# Designing a minibinder against a Se/S carrier protein-like domain

The target is a putative Se/S carrier protein-like domain-containing protein from Clostridia.

Target sequence: MEKEFYVIAFESTHYAIMIEKKLKEKYNIQTIPTPREITASCGLSIKFEGEILEDIKNELIYQKSDMNLLNIYRIIRVGNKKEAEKINWR

Starting design: GAEAEADAEDIERMIRTIRRIARFLIEERRKERGGPDIDEIVQEAEDRAEEMLRNWFELNADEEDEEEELEEAIDVLKQIARDIVELYFQ

Predicted complex (target, then binder):
């Protein structure tokens, strides 16, 4: 069975905590350890489901988030492995 | 096995993340009026450790056979988080 979810990964602990606080106010998100399939400087990431993907993109744009400090990834479970794909969010 | 090694690597990354969070919290709280309160920083670090491990477990583990082991692991990770904050706060 294929399972997919989305992750915001960060290059700064400061940005990760700031964005986490803002998103938790409005959206159903989970704070997770950064998946091993994603290369990022901060080991704290935000998981969310695809139904709110466009809302998350719009919120990050509203926050004037720096593309150099965060990226969105799609995580897809294929068999017993996970694959990560960076998506264009801006 | 390979799965156990990957899980251990994930846990080790969580510990490194807790170190970064602890350093960040101490640094940010030193800028605040009244200075940092170590008990509040410890509490936040412990809460974040628990959240990360629970969410990691939800994503990676079979829930039916591991609930007692999860609670024990959370207690250990929270103690590590406390120890890190106390070490860095000096």
């Amino acid at each position: 069975m294929e399972k997919e979810f989305y992750v915001i990964a960060f290059e700064s602990t400061h940005y990760a905590i700031m964005i986490e606080k803002k998103l938790k106010e409005k959206y159903n998100i989970q704070t997770i350890p950064t998946p091993r399939e994603i290369t990022a400087s901060c080991g704290l990431s935000i998981k969310f489901e695809g139904e709110i993907l466009e809302d998350i993109k719009n919120e990050l744009i509203y926050q004037k988030s720096d593309m150099n400090l965060l990226n969105i990834y799609r995580i897809i479970r294929v068999g017993n492995k996970k694959e990560a794909e960076k998506i264009n969010w801006r | 096995g390979a799965e156990a090694e990957a899980d251990a690597e994930d846990i080790e990354r969580m510990i490194r993340t807790i170190r970064r969070i602890a350093r960040f919290l101490i640094e940010e709280r030193r800028k605040e009026r009244g200075g940092p309160d170590i008990d509040e920083i410890v509490q936040e670090a412990e809460d974040r450790a628990e959240e990360m491990l629970r969410n990691w477990f939800e994503l990676n583990a079979d829930e039916e056979d591991e609930e007692e082991e999860l609670e024990e692991a959370i207690d250990v990770l929270k103690q590590i988080a406390r120890d890190i904050v106390e070490l860095y706060f000096q």

Every structure here is a computed model, and whether a mutation helps or harms binding is likewise a computational prediction that no experiment has checked.

## 1. R to D at position 20

Q: With the starting design as the template, will R to D at position 20, on the binder's first helix, let the binder engage the target more strongly?

A: Yes, more strongly, by prediction. In the template, R20 only grazes the target's T13 and S41. D20 is shorter and acidic, and it rests against T13 instead. That is a modest change in contact and it doesn't fully explain the gain; perhaps a compact polar side chain simply suits this spot better than a long basic one. The mutation is kept, so the template now carries D20.

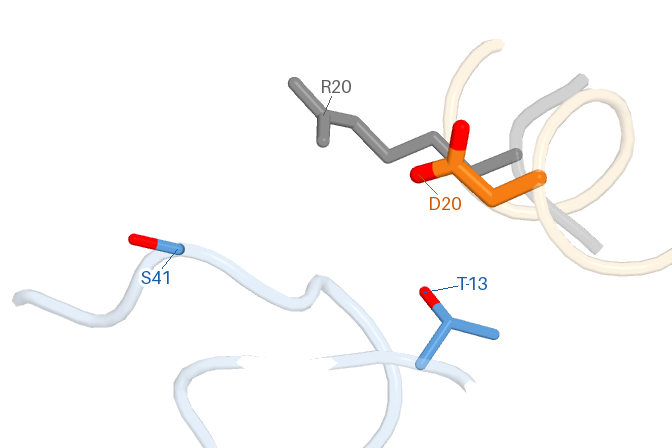
R to D at position 20, with the old side chain in gray, the new one in orange and the target's T13 and S41 in blue. Throughout, dashed lines are the polar contacts of just the one model drawn; a bond that most other predictions lack is treated as absent in the text.

## 2. M to F at position 14

Q: How is the thermodynamic favourability of binding affected by M to F at position 14, on the first helix?

A: It is predicted to go down, and by a large margin. M14 lies against the target's P33, and F14 still does, so the listed contact survives and can't account for the loss. A likely reason is shape: F is bulkier and more rigid than the flexible M, and may fit poorly here. The template keeps M14.

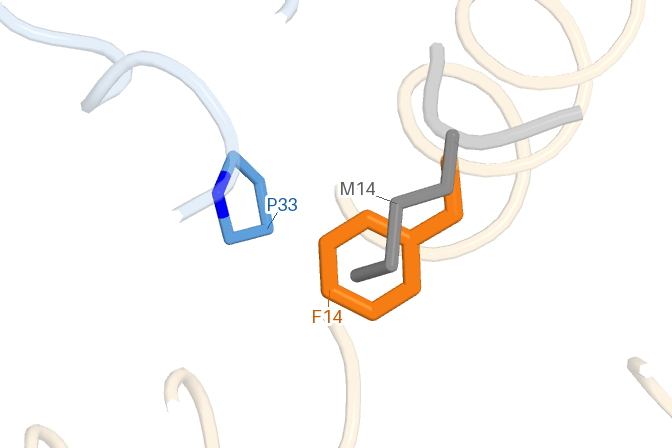
M to F at position 14, shown with the target's P33.

## 3. E to W at position 51

Q: Would the E to W variant at position 51, on the second helix, hurt the binder's grip on the target?

A: Yes, the model expects it to weaken binding greatly. E51 forms a salt bridge with the target's K24, although it also sits near the target's E20, which carries the same negative charge. W51 has no charge to offer K24 and finds no lasting contact of its own. Losing the salt bridge probably outweighs any relief from the repulsion. E51 stays in the template.

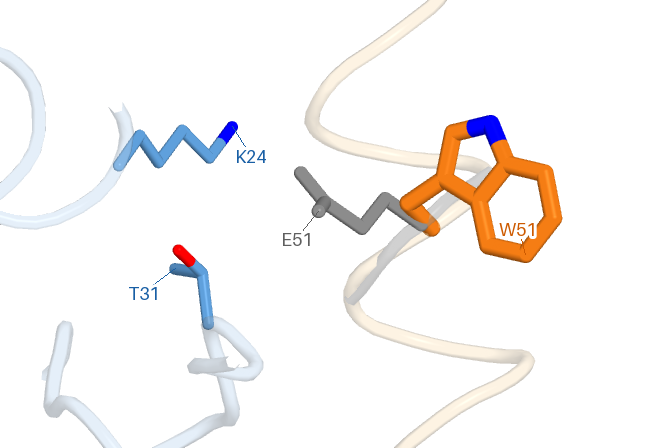
E to W at position 51, shown with the target's K24 and T31.

## 4. I to L at position 21

Q: Does I to L at position 21, on the first helix, leave binding unchanged?

A: No, binding is predicted to go down. I21 nestles against the target's L44. L21 is just as greasy and about the same size, but it loses that contact and only brushes the target's I17. The two side chains branch at different points, so shape rather than greasiness is the likely cause. The template goes on with I21.

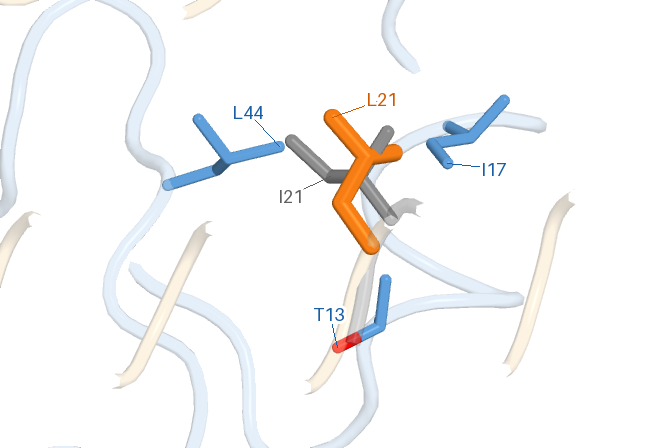
I to L at position 21, shown with the target's T13, I17 and L44.

## 5. M to L at position 52

Q: Can you tell me whether M to L at position 52, on the second helix, improves or worsens binding to the target?

A: It improves it, according to the prediction. M52 sits against the target's P33, while L52 covers both P33 and its neighbour I32. A compact, branched greasy side chain seems to suit this greasy patch. Elsewhere, the binder's R48 now lies near the target's K24, a pairing of like charges that shouldn't help. The mutation is adopted, and the template now has D20 and L52.

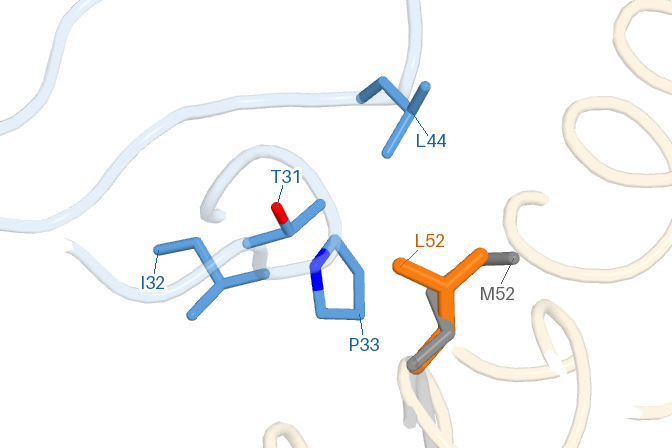
M to L at position 52, shown with the target's T31, I32, P33 and L44.

## 6. R to E at position 48

Q: How should the R to E variant at position 48, on the second helix, be ranked against the template in binding the target?

A: Below the template, by prediction. R48 makes a salt bridge with the target's E20, at the price of sitting near the positive K24. E48 reverses the charge and faces E20 with another negative group, so repulsion probably replaces attraction. The binder's E44 picks up a salt bridge with the target's K21, but N60 drops its hydrogen bond to the target's K82. R48 is retained.

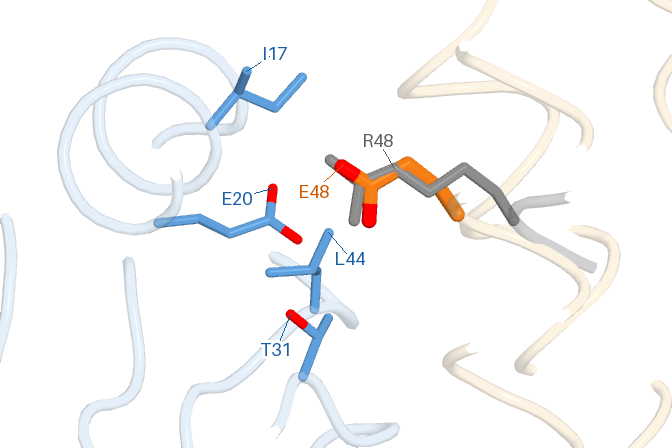
R to E at position 48, shown with the target's I17, E20, T31 and L44.

## 7. L to W at position 52

Q: Will L to W at position 52 let the binder engage the target more strongly?

A: No, far less strongly, the model predicts. L52 touches the target's I32 and P33. W52 reaches further, adding T31, L44 and a hydrogen bond to the backbone of I32, yet the design falls well behind. The binder's I21 also loses its contact with L44. The likely problem is size: so large a side chain may fit only by disturbing its surroundings. L52 remains in the template.

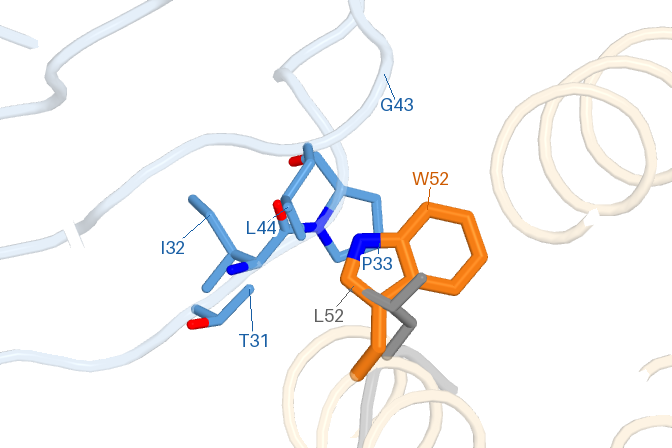
L to W at position 52, shown with the target's T31, I32, P33, G43 and L44.

## 8. I to M at position 21

Q: How is the thermodynamic favourability of binding affected by I to M at position 21?

A: It is predicted to go down. Unlike L at this position, M21 keeps the contact with the target's L44, so the contacts don't explain the loss. One possibility is that the long, flexible M gives up more freedom on binding than the stiffer, branched I. The template still has I21.

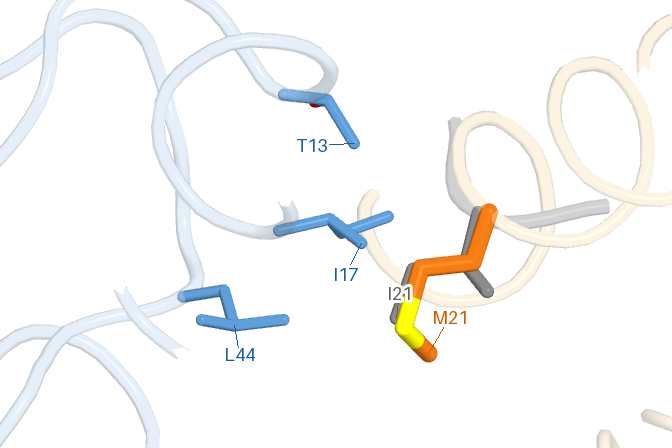
I to M at position 21, shown with the target's T13, I17 and L44.

## 9. F to W at position 24

Q: Would the F to W variant at position 24, on the first helix, hurt the binder's grip on the target?

A: No, binding is predicted to hold about steady. F24 lies against the target's H14 and I17. W24 keeps both, adds T13 and forms a hydrogen bond to H14. These extras bring no clear predicted benefit, perhaps because the cost of placing a larger side chain cancels them. With no gain to bank, the template keeps F24.

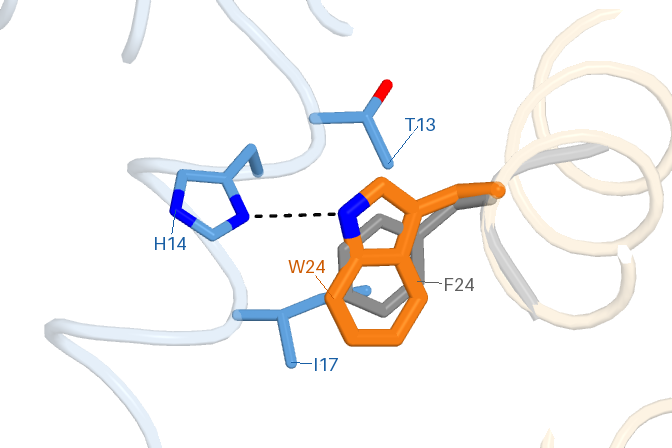
F to W at position 24, shown with the target's T13, H14 and I17.

## 10. D to N at position 10

Q: Does D to N at position 10, on the first helix, leave binding unchanged?

A: No, binding is predicted to go down. D10 forms a salt bridge with the target's R36. N10 is nearly the same size but uncharged, and it barely meets R36. The binder's D7 loses its own salt bridge with R36 in this model too, while R13 gains a hydrogen bond to the backbone of the target's T34. Missing negative charge beside R36 is the probable reason. D10 stays.

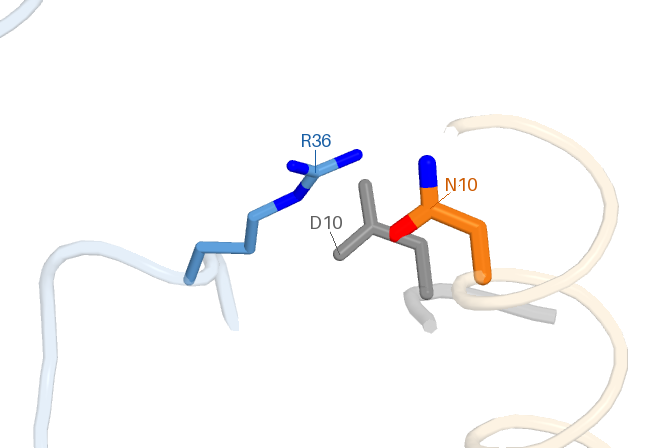
D to N at position 10, shown with the target's R36.

## 11. T to I at position 17

Q: Can you tell me whether T to I at position 17, on the first helix, improves or worsens binding to the target?

A: It worsens it, by prediction. T17 sits against the target's G43 and L44, and I17 on the binder keeps both while adding P33. Around it, though, the binder's I21 loses L44, N55 loses I32 and D7 loses its salt bridge with R36. The bulkier side chain may be unsettling its neighbours. The template holds on to T17.

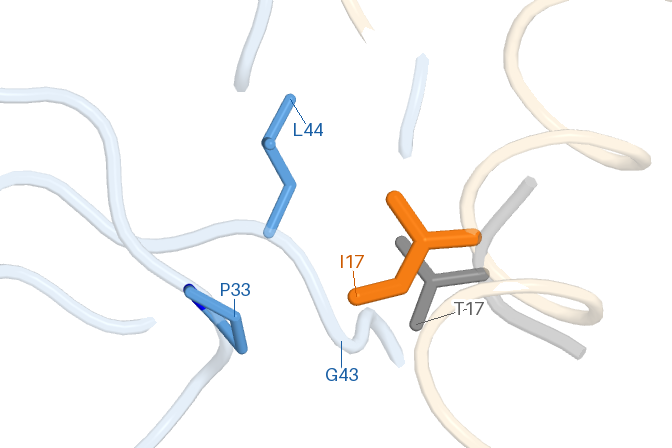
T to I at position 17, shown with the target's P33, G43 and L44.

## 12. L to F at position 52

Q: How should the L to F variant at position 52 be ranked against the template in binding the target?

A: Far below the template, the model predicts. F52 keeps L52's contacts with the target's I32 and P33 and adds L44, so nothing listed as lost explains the drop. As with W at this position, the aromatic ring gains contact but not predicted affinity, which again suggests too much bulk for the space. L52 is kept.

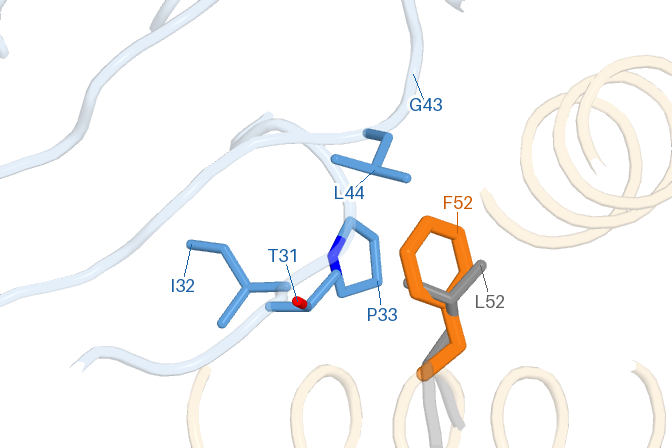
L to F at position 52, shown with the target's T31, I32, P33, G43 and L44.

## 13. K to R at position 31

Q: Will K to R at position 31, near the end of the first helix, let the binder engage the target more strongly?

A: No, about as strongly, by prediction. Neither K31 nor R31 has a lasting contact with the target, and both are positively charged. A like-for-like swap away from the interface gives binding little reason to shift. The template keeps K31.

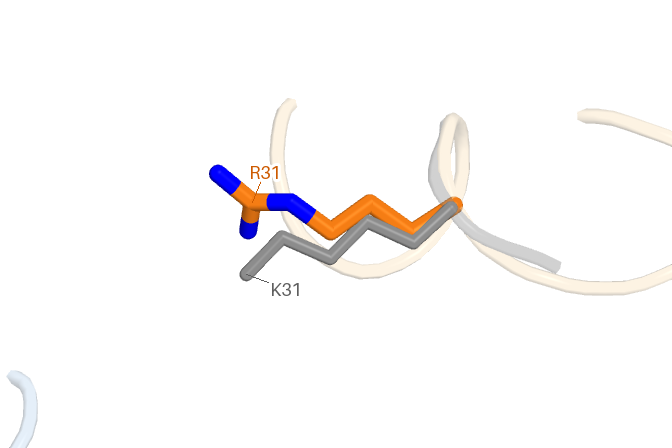
K to R at position 31, where no target residue is close enough to be drawn.

## 14. M to Y at position 14

Q: How is the thermodynamic favourability of binding affected by M to Y at position 14?

A: It is predicted to go down sharply. Y14 still lies against the target's P33, as M14 does, and elsewhere the binder's R13 gains a hydrogen bond to the backbone of T34 while L52 touches T31. None of that rescues the design. F fares just as badly here, so a rigid aromatic ring is the probable fault, with or without a hydroxyl. M14 remains.

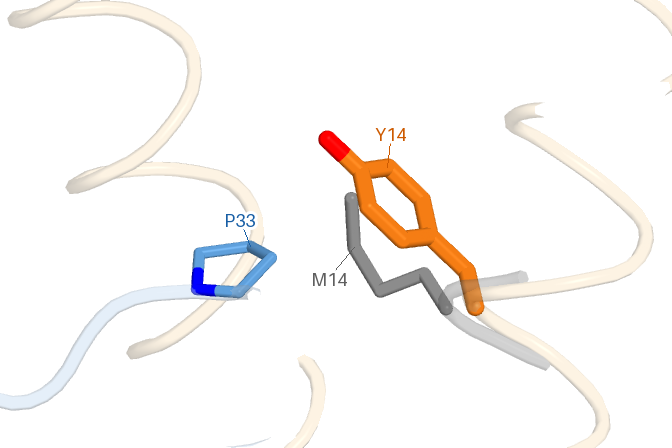
M to Y at position 14, shown with the target's P33.

## 15. F to L at position 24

Q: Would the F to L variant at position 24 hurt the binder's grip on the target?

A: No, binding is expected to stay about level. L24 gives up the target's I17, keeps H14 and picks up T13. R13 on the binder also gains contacts with the target's T34 and the backbone of A40. Since W is neutral here as well, this position seems to accept greasy side chains of quite different sizes. The template stays with F24.

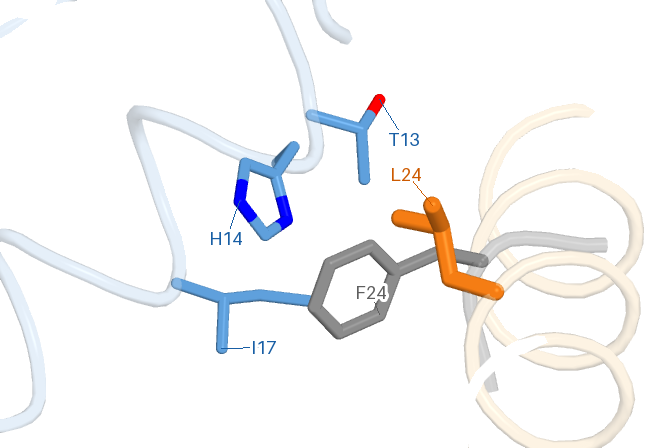
F to L at position 24, shown with the target's T13, H14 and I17.

## 16. N to V at position 55

Q: Does N to V at position 55, on the second helix, leave binding unchanged?

A: No, binding is predicted to go down. N55 makes hydrogen bonds to the target's Q30 and to the backbone of T31. V55 can make neither; it still touches Q30 and I32 and adds P33. Greasy contact apparently doesn't repay the lost hydrogen bonds at this polar spot. N55 is retained.

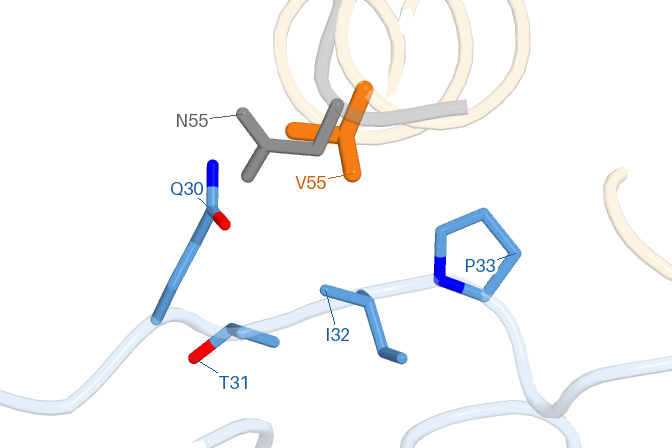
N to V at position 55, shown with the target's Q30, T31, I32 and P33.

## 17. W to F at position 56

Q: Can you tell me whether W to F at position 56, on the second helix, improves or worsens binding to the target?

A: It worsens it, according to the prediction. W56 lies against the target's P33, and F56 does too, but with a smaller ring that probably covers less of the proline. A new salt bridge between the binder's E9 and the target's R36 doesn't make up the difference. The template keeps W56.

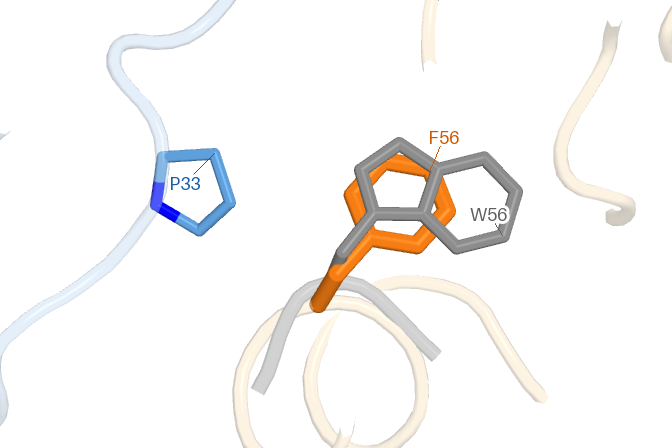
W to F at position 56, shown with the target's P33.

## 18. E to D at position 28

Q: How should the E to D variant at position 28, on the first helix, be ranked against the template in binding the target?

A: Roughly level with the template, by prediction. E28 just reaches the target's H14, and the shorter D28 has no steady contact. The charge is the same and the lost touch was slight, so little change is unsurprising. E28 stays.

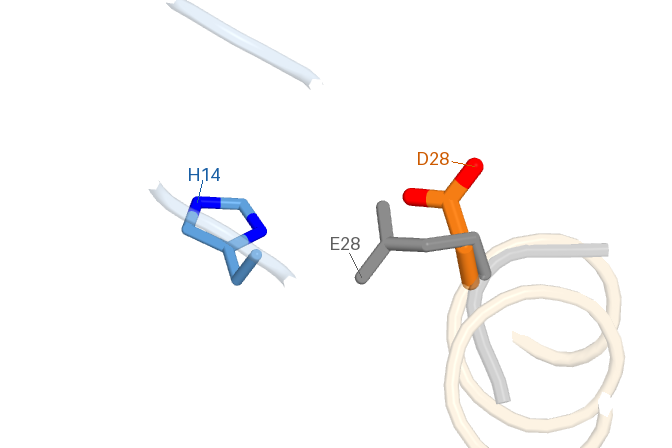
E to D at position 28, shown with the target's H14.

## The best design

Q: Which design comes out on top?

A: The template from step 5 is never overtaken. It is the starting design with D20 and L52, and it is predicted to bind better than the start.

Final design: GAEAEADAEDIERMIRTIRDIARFLIEERRKERGGPDIDEIVQEAEDRAEELLRNWFELNADEEDEEEELEEAIDVLKQIARDIVELYFQ

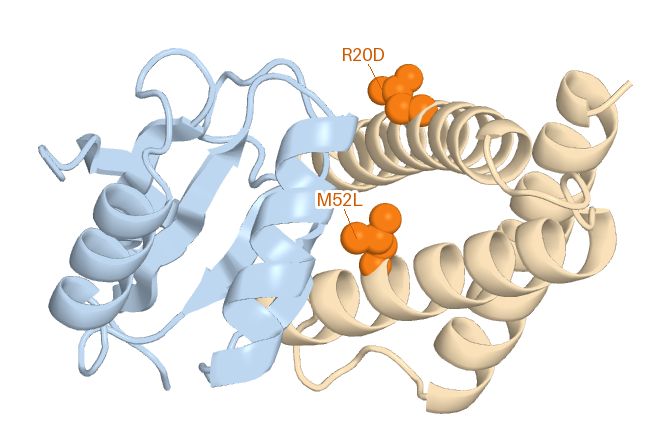
The whole final complex, with the target in pale blue, the binder in pale orange and the side chains that differ from the start as orange spheres.

## What this target wants

Q: What do the predictions favor in a binder for this target?

A: They favor a greasy centre with closely matched shapes, ringed by charges that answer the target's own. Around the target's I32, P33 and L44, they prefer L at position 52, M at 14, I at 21 and W at 56. Aromatic rings at 14 and 52 are heavily penalised, even where they add contacts, while trimming the ring at 56 also costs. T17 is better left small than made greasier.

At the edges, charge should oppose charge: D10 toward the target's R36, R48 toward E20 and E51 toward K24. N55 should stay able to hydrogen bond with Q30 and the T31 backbone. D at position 20 is favored over R, though the reason is unclear.

Position 24 tolerates F, W or L, and the conservative swaps at 28 and 31 change little. L59 and E58 also touch the target in the model, but no mutation tests them. Above all, extra contact is no guarantee of better predicted binding: avoid bulk that the site may not have room for, and avoid removing or reversing a charge that has a partner.